Engineer: The target is an SGNH hydrolase-type esterase domain-containing protein from Pseudoalteromonas.

Target sequence: MMRFIGLVLLVFITGCSQSDKVTLHAGDSILAFGDSLTVSVGAKSSTYPQQLAQLTGLEVIASGVSGEQTAQGLERFKRALDTHQVQAVVLLEGGNDFLRNQDSGQTKANLGAMITHAQSKGIAVILVAVPTKSLFLSDAPLYQQLSEQYQVVLVADILSELLGDNRFKSDAIHLNDQGYRRLALAIADVIEVER

Starting minibinder: SLNLSDEELRELAEEIVEELKEAQERGESPYDVPDEYLGIFGSMSEEQRLRLAEFAYETYESMPEDEQEKMRPFVMALIDLLVNFEI

Predicted structure:
Amino acid sequence: MMRFIGLVLLVFITGCSQSDKVTLHAGDSILAFGDSLTVSVGAKSSTYPQQLAQLTGLEVIASGVSGEQTAQGLERFKRALDTHQVQAVVLLEGGNDFLRNQDSGQTKANLGAMITHAQSKGIAVILVAVPTKSLFLSDAPLYQQLSEQYQVVLVADILSELLGDNRFKSDAIHLNDQGYRRLALAIADVIEVER
Amino acid sequence: SLNLSDEELRELAEEIVEELKEAQERGESPYDVPDEYLGIFGSMSEEQRLRLAEFAYETYESMPEDEQEKMRPFVMALIDLLVNFEI
């Protein structure tokens, strides 16, 4: 009887340690991978990768391609991770798939392939949820599903909140300086830097 | 992909600009684009989006000067979205 109670408590404790943070160290590097939001189109003073570098004190390598869809992004992602020595990647893609009315199952499969490639190299993934084109700008469900399936850190809600608030926008689909600052803050919040 | 004629694109432009006029009268943002239009734009070729933008601008130019002033942020946001349709 007491042995079964002790086992249940251990499972409960370990099951509750679903990390909502990535632990990095001083001198580590982050790859910021994505589309025009990673390029930070609409920023006038600094990009979100530059803001993230300031907030974390780490090197952040910007790797954005405006207009990129996940099908093209998959091969570029693999090459970027082979080229750069990084301990984490911020994966922010899918928005162009949604703009082009791509099948969400294919988008999910492409992002899953990116995640598994990064994990096979021991690179931590920070997945940024991207909203669909709905009246209530809400995260596409696939990001929560990928986070649960692959056990990666999810930055949820921030893009849907910012893209739904004209104070943070430079046009219908891009952020401004304050929006990119808020995006960088939300990503930095899931990163612990141990000195 | 959609393949709309110039007449159909002009009619669509007039419809969108009328909806933008209603949004302006309600005090809504020039950056708020209904999902049905984003879906339509995503199904168009770049050439058709540029033609649509051209017709939207013509519709705007036909307005009285005082209406043009109110509508400029809305029509220019639409044109920018159509010309630079990507993230």

Analyst: Every structure and outcome here is predicted, and none is measured.

Engineer: The first trial is L81I, at a leucine in the binder's fourth helix that rests against target A172 and I173. Could it cost the binder some grip?

Analyst: Yes, the predicted grip loosens. No reliable bound arrangement emerges, so contacts cannot explain why. Isoleucine branches next to the backbone, which may suit this helical site less well.

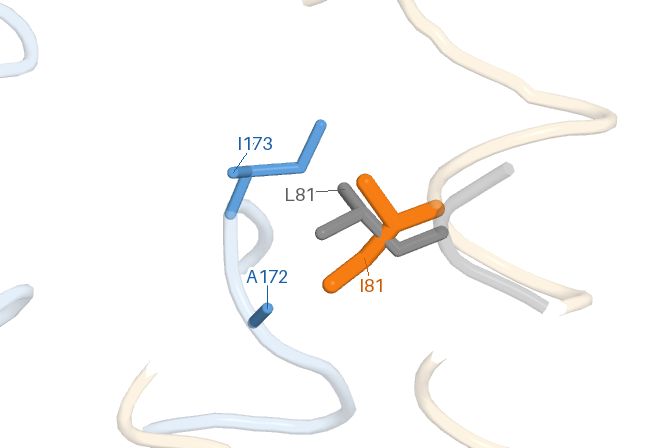
Binder substitution L81I, with the old side chain in gray, the new one in orange, and target A172 and I173 in blue. Dashes in these pictures mark polar contacts in a single prediction; a bond that most other predictions lack is treated as absent in the text.

Engineer: What happens to affinity when L81V replaces that same leucine?

Analyst: Predicted affinity falls, again without a trustworthy placement. Valine shares isoleucine's early branch and is shorter, so it may struggle to reach target A172 and I173. L81 stays.

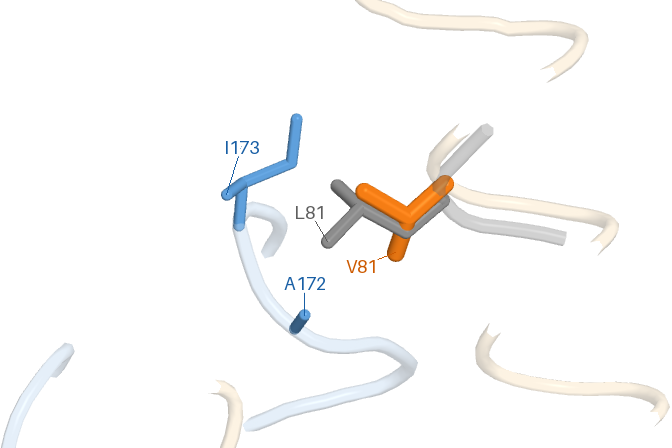
Binder substitution L81V beside target A172 and I173.

Engineer: Binder D35, in helix 2, touches target S134 and hydrogen-bonds to the backbone of S134 and L135. Is the D35E variant going to bind worse?

Analyst: No, about equally in the model. Glutamate lies against target K133 and S134 and hydrogen-bonds to S134, so one polar attachment probably stands in for another. The substitution is not kept.

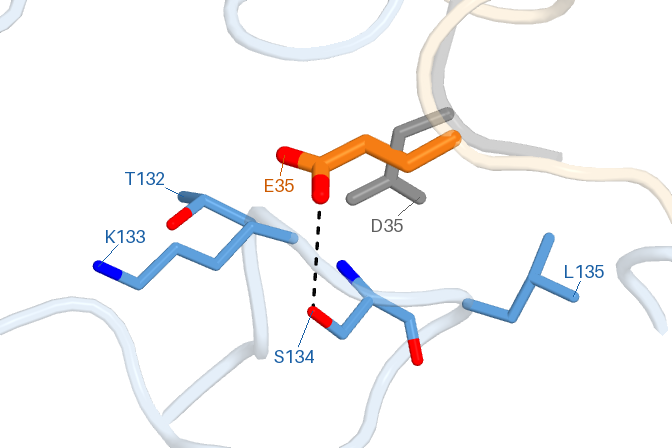
Binder substitution D35E with target T132, K133, S134 and L135.

Engineer: Binder S29 sits in a loop, touching and hydrogen-bonding to target N166. How does S29D affect the favourability of binding?

Analyst: It is computed to go down, so serine stays. The complex is too uncertain to read, but a larger, charged side chain may fit poorly where the small hydroxyl meets target N166.

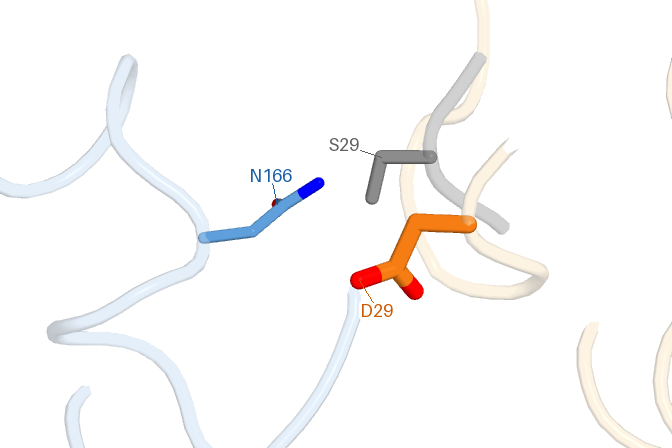
Binder substitution S29D next to target N166.

Engineer: The binder's terminal residue, I87, contacts target G95, L99, I173 and H174, while its backbone hydrogen-bonds to G67 and N96. How would you describe the impact of I87Y?

Analyst: Strongly positive, by prediction. Tyrosine keeps those backbone bonds and the contacts with target G95, L99 and I173, gives up H174, and reaches the target's own D35 and L37. Its long aromatic side chain probably fills this partly hydrophobic site more fully. This variant becomes the parent sequence, on which substitutions are now made and judged.

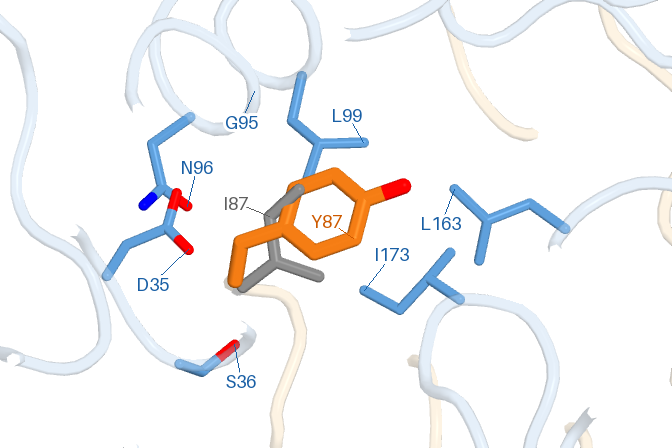
Binder substitution I87Y among target D35, S36, G95, N96, L99, L163 and I173.

Engineer: Binder L81 still leans on target A172 and I173. With L81F, would the binder hold on more firmly?

Analyst: No, less firmly, the model suggests. Phenylalanine touches the same residues, so the contacts alone give no reason. Taken with isoleucine and valine, it implies that leucine's shape matters here, beyond simply being hydrophobic.

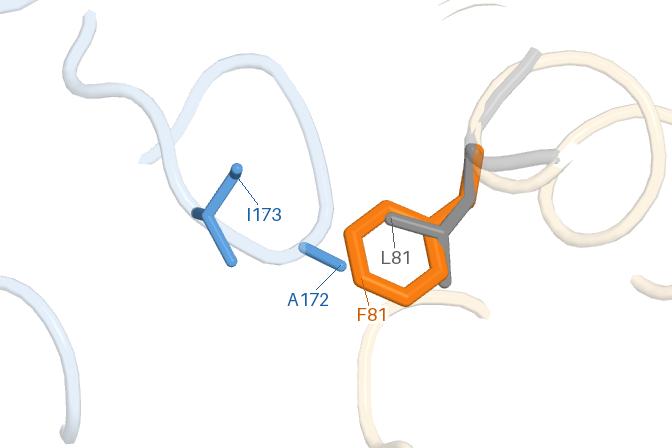
Binder substitution L81F beside target A172 and I173.

Engineer: Binder Y31, in helix 2, lies along target K169, S170 and D171 and hydrogen-bonds to the S170 backbone. Could Y31L cost some grip?

Analyst: No, the expected grip stays about as before. Leucine still meets target K169 and D171, though it loses S170 and the hydrogen bond. A sizeable nonpolar side chain seems sufficient. The parent sequence keeps tyrosine.

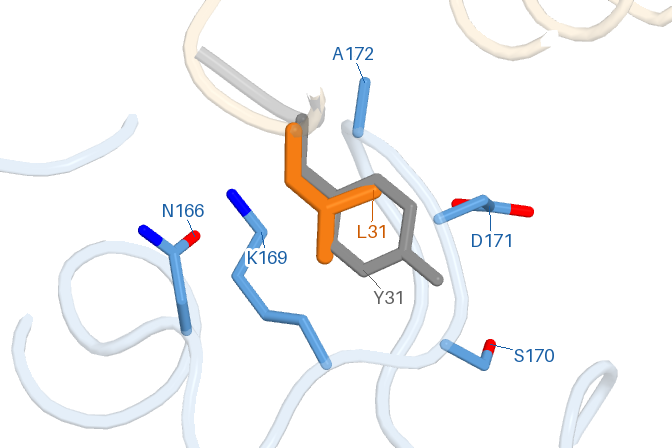
Binder substitution Y31L with target N166, K169, S170, D171 and A172.

Engineer: E86, in the binder's terminal loop, touches target G67. What happens to affinity when E86W is introduced?

Analyst: Modelled affinity falls, and glutamate stays. Tryptophan spreads across target S36, S66 and G67, but this small, polar patch probably offers little reward for a large hydrophobic ring. Touching more of a target need not help.

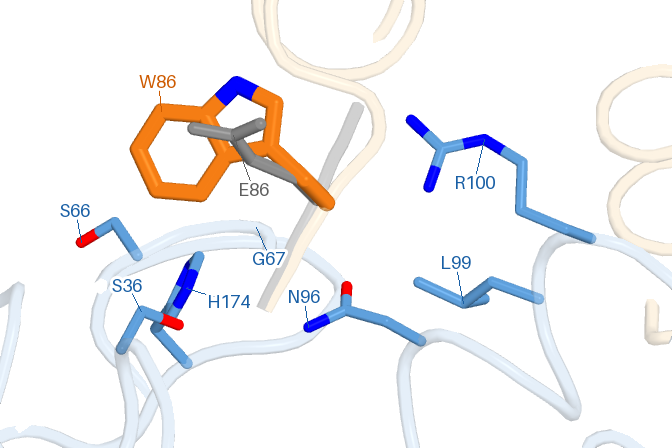
Binder substitution E86W with target residues including S36, S66 and G67.

Engineer: In the current parent sequence, binder D35 touches target K133 and hydrogen-bonds to S134. Is the D35P variant going to bind worse?

Analyst: No, it is predicted to bind about equally and is not adopted. Proline rests on target S134 without the hydrogen bond. That suggests the bond contributes little overall, perhaps because water can satisfy the same groups.

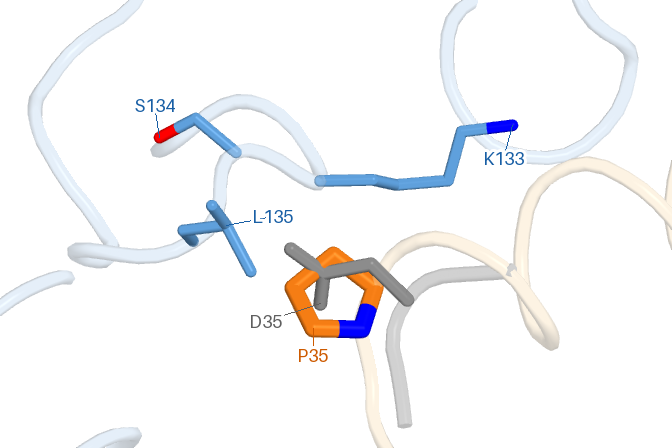
Binder substitution D35P near target K133, S134 and L135.

Engineer: S29T adds a methyl group to the binder serine that bonds to target N166. How is the favourability of binding affected?

Analyst: It goes down in the prediction. Threonine keeps both the contact and the hydrogen bond with target N166. Elsewhere, binder D35 loses its bond to target S134, but D35P suggests that bond is dispensable. The cause is unclear, though both replacements for serine hint that this loop prefers a very small residue.

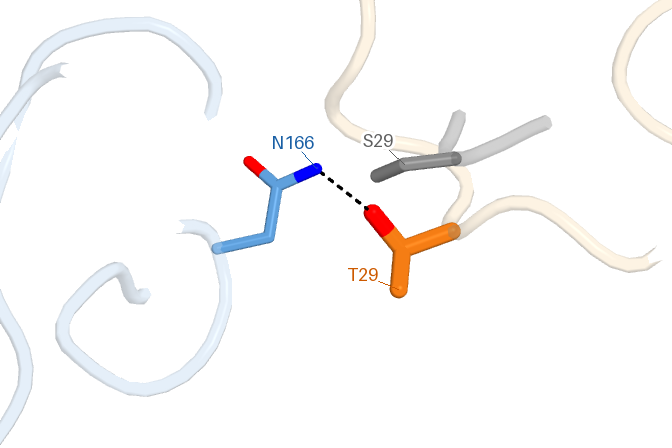
Binder substitution S29T next to target N166.

Engineer: Y31A removes the binder ring that lies along target K169, S170 and D171. How would you describe its impact on binding?

Analyst: Strongly negative, according to the model. Alanine only grazes target N166, K169, D171 and A172, and the bond from binder D35 to target S134 disappears. Since leucine is tolerated, the likely problem is losing the bulk that covers this target loop.

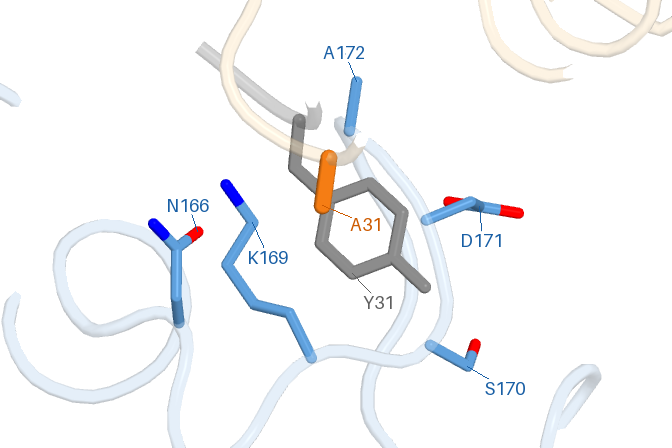
Binder substitution Y31A with target N166 and K169 through A172.

Engineer: Y31H offers that same target loop a different ring in place of tyrosine. Would the binder hold on more firmly?

Analyst: No, the computed hold is weaker. Histidine still touches target K169, S170 and D171, but lacks the S170 hydrogen bond, and binder D35 again loses its bond to target S134. Leucine manages without the S170 bond, so histidine's greater polarity is a more plausible cause.

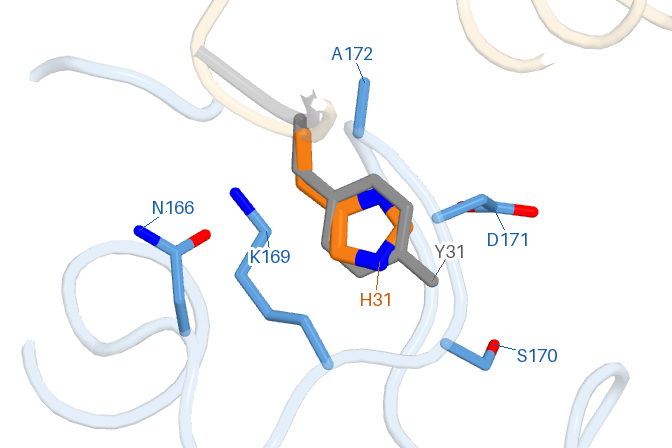
Binder substitution Y31H with target N166 and K169 through A172.

Engineer: Y31F removes only the hydroxyl from that binder tyrosine, which bonds to target S170. Could it loosen the grip?

Analyst: No, the predicted grip is about the same. Phenylalanine preserves the contacts with target K169, S170 and D171 without the hydrogen bond. This is the cleanest sign that nonpolar bulk matters more here than the hydroxyl. With nothing gained, Y31 stays.

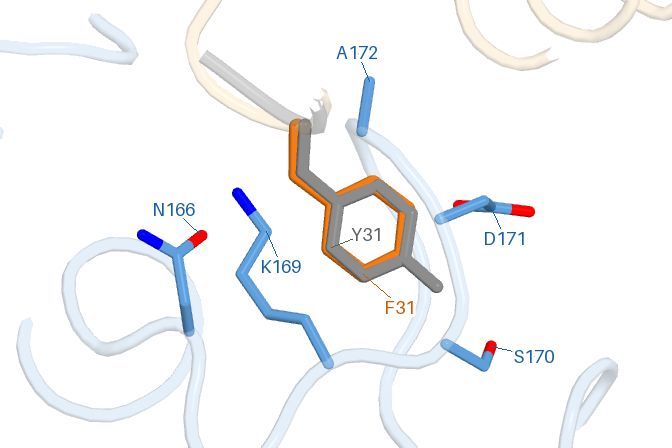
Binder substitution Y31F with target N166 and K169 through A172.

Engineer: What happens to affinity when D35V replaces the binder aspartate that touches target K133 and bonds to S134?

Analyst: Predicted affinity rises sharply, and D35V joins I87Y in the parent sequence. Valine nestles against target L135, F136 and A172. Its neighbours gain too: binder Y31 reaches target A172, and binder L38 meets target F136 and I173. A compact hydrophobic side chain apparently lets helix 2 settle onto a nonpolar patch. Glutamate and proline both stay by target S134, so removing the charge, as proline does, seems insufficient.

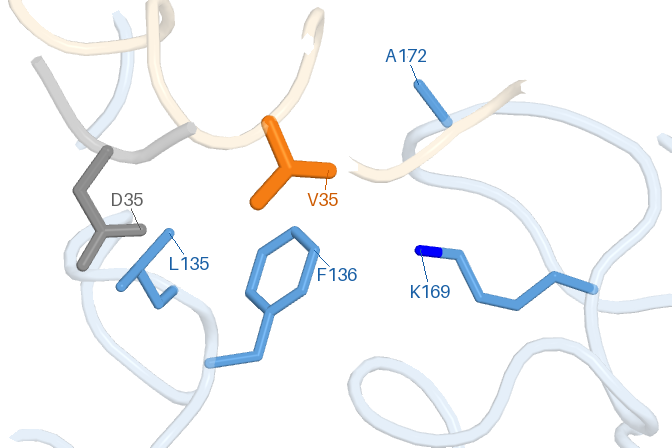
Binder substitution D35V, with the old binder laid onto the new pose, near target L135, F136, K169 and A172.

Engineer: Binder Y87 contacts target D35, L37, G95, L99 and I173, with backbone bonds to G67 and N96. Is the Y87H variant going to bind worse?

Analyst: Yes, far worse in the prediction, with no dependable picture of the complex. Histidine is shorter than tyrosine and more polar than isoleucine, so it may supply neither the reach nor the hydrophobic surface this site favours.

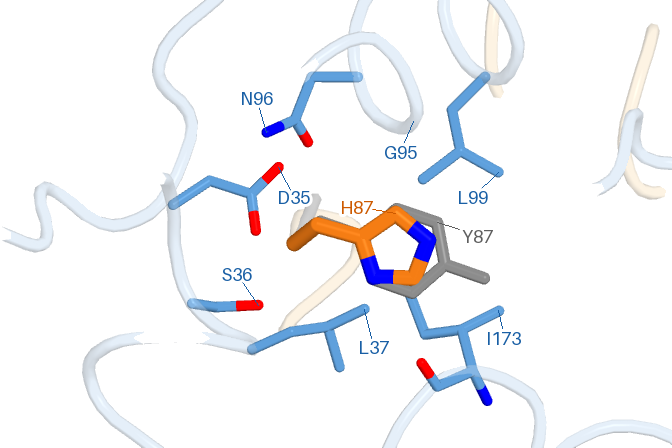
Binder substitution Y87H among target D35, S36, L37, G95, N96, L99 and I173.

Engineer: Binder P34, in helix 2, only brushes target A172. How does P34L affect the favourability of binding?

Analyst: It is essentially unaffected in the model. Leucine makes fuller contact with target A172, but binder V35 and L81 lose theirs with that residue. The contact seems merely to be redistributed, and the parent sequence keeps proline.

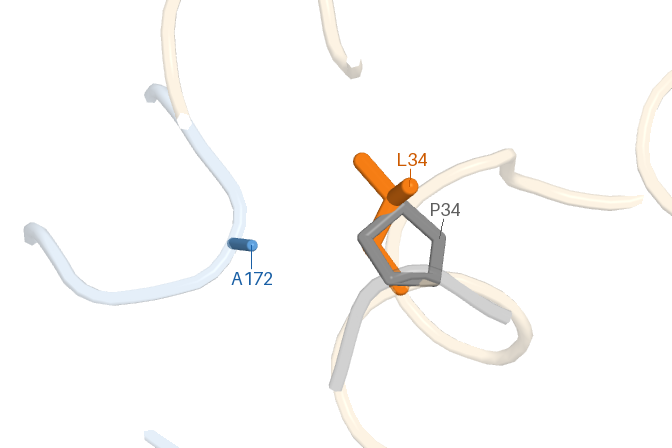
Binder substitution P34L beside target A172.

Engineer: Binder G42, also in helix 2, hydrogen-bonds through its backbone to target N101. How would you describe the impact of G42T?

Analyst: The expected effect is strongly negative. Threonine touches target L99, N101 and K133, but the backbone bond is gone. Binder Y31 and V35 lose target A172, and Y31 trades its packing against target K169 for a backbone hydrogen bond. Binder E86 gains a salt bridge to target R100, while binder D80 nears the similarly charged target D171. Adding a side chain probably pushes the helix out of its close fit.

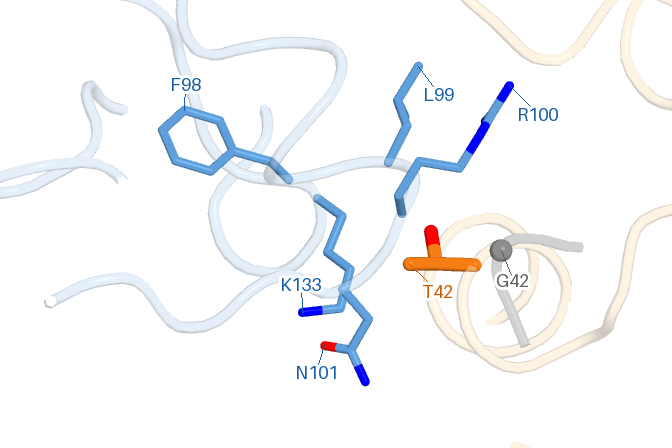
Binder substitution G42T with target F98, L99, R100, N101 and K133.

Engineer: With G42V replacing that glycine beside target N101, would the binder hold on more firmly?

Analyst: No, far less firmly, by prediction, so glycine stays. The binder's placement is too doubtful to interpret. Valine resembles threonine in shape but is nonpolar, so their shared result points to crowding rather than polarity.

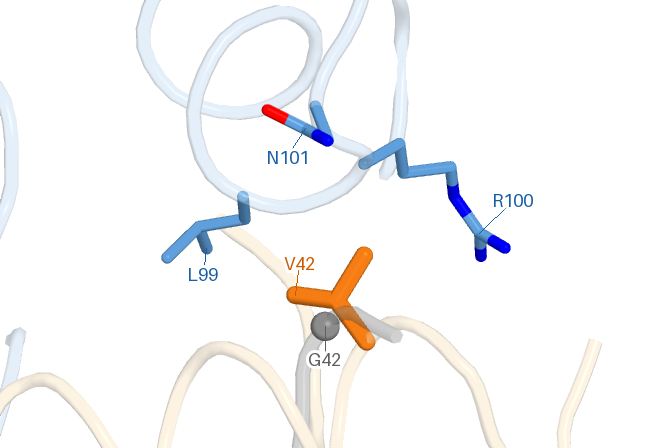
Binder substitution G42V with target L99, R100 and N101.

Engineer: Which design comes out best overall?

Analyst: The one carrying D35V and I87Y. It is predicted to bind far better than the starting design, and its interface is modelled with confidence.

Final sequence: SLNLSDEELRELAEEIVEELKEAQERGESPYDVPVEYLGIFGSMSEEQRLRLAEFAYETYESMPEDEQEKMRPFVMALIDLLVNFEY

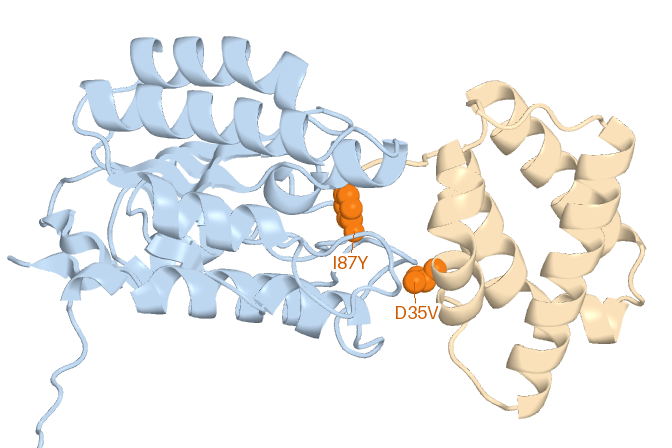
The whole final complex, with the target in pale blue, the binder in pale orange, and the side chains from D35V and I87Y as orange spheres.

Engineer: What does this target want from a binder?

Analyst: The predictions favour well-fitted hydrophobic contacts. At binder position 87, they prefer tyrosine, reaching target L37, L99 and I173 while its backbone bonds to G67 and N96. At binder position 35, they prefer valine against target L135, F136 and A172, with binder L38 alongside. Binder position 31 needs a substantial, largely nonpolar side chain over the target loop from K169 to A172, and tyrosine, phenylalanine or leucine serves. At binder position 81, leucine suits target A172 and I173 better than any alternative tried.

They also favour keeping binder S29 small beside target N166, and binder G42 free of a side chain beside target N101. On the binder, they argue against histidine at 31 or 87, alanine at 31, tryptophan at 86, aspartate or threonine at 29, and threonine or valine at 42.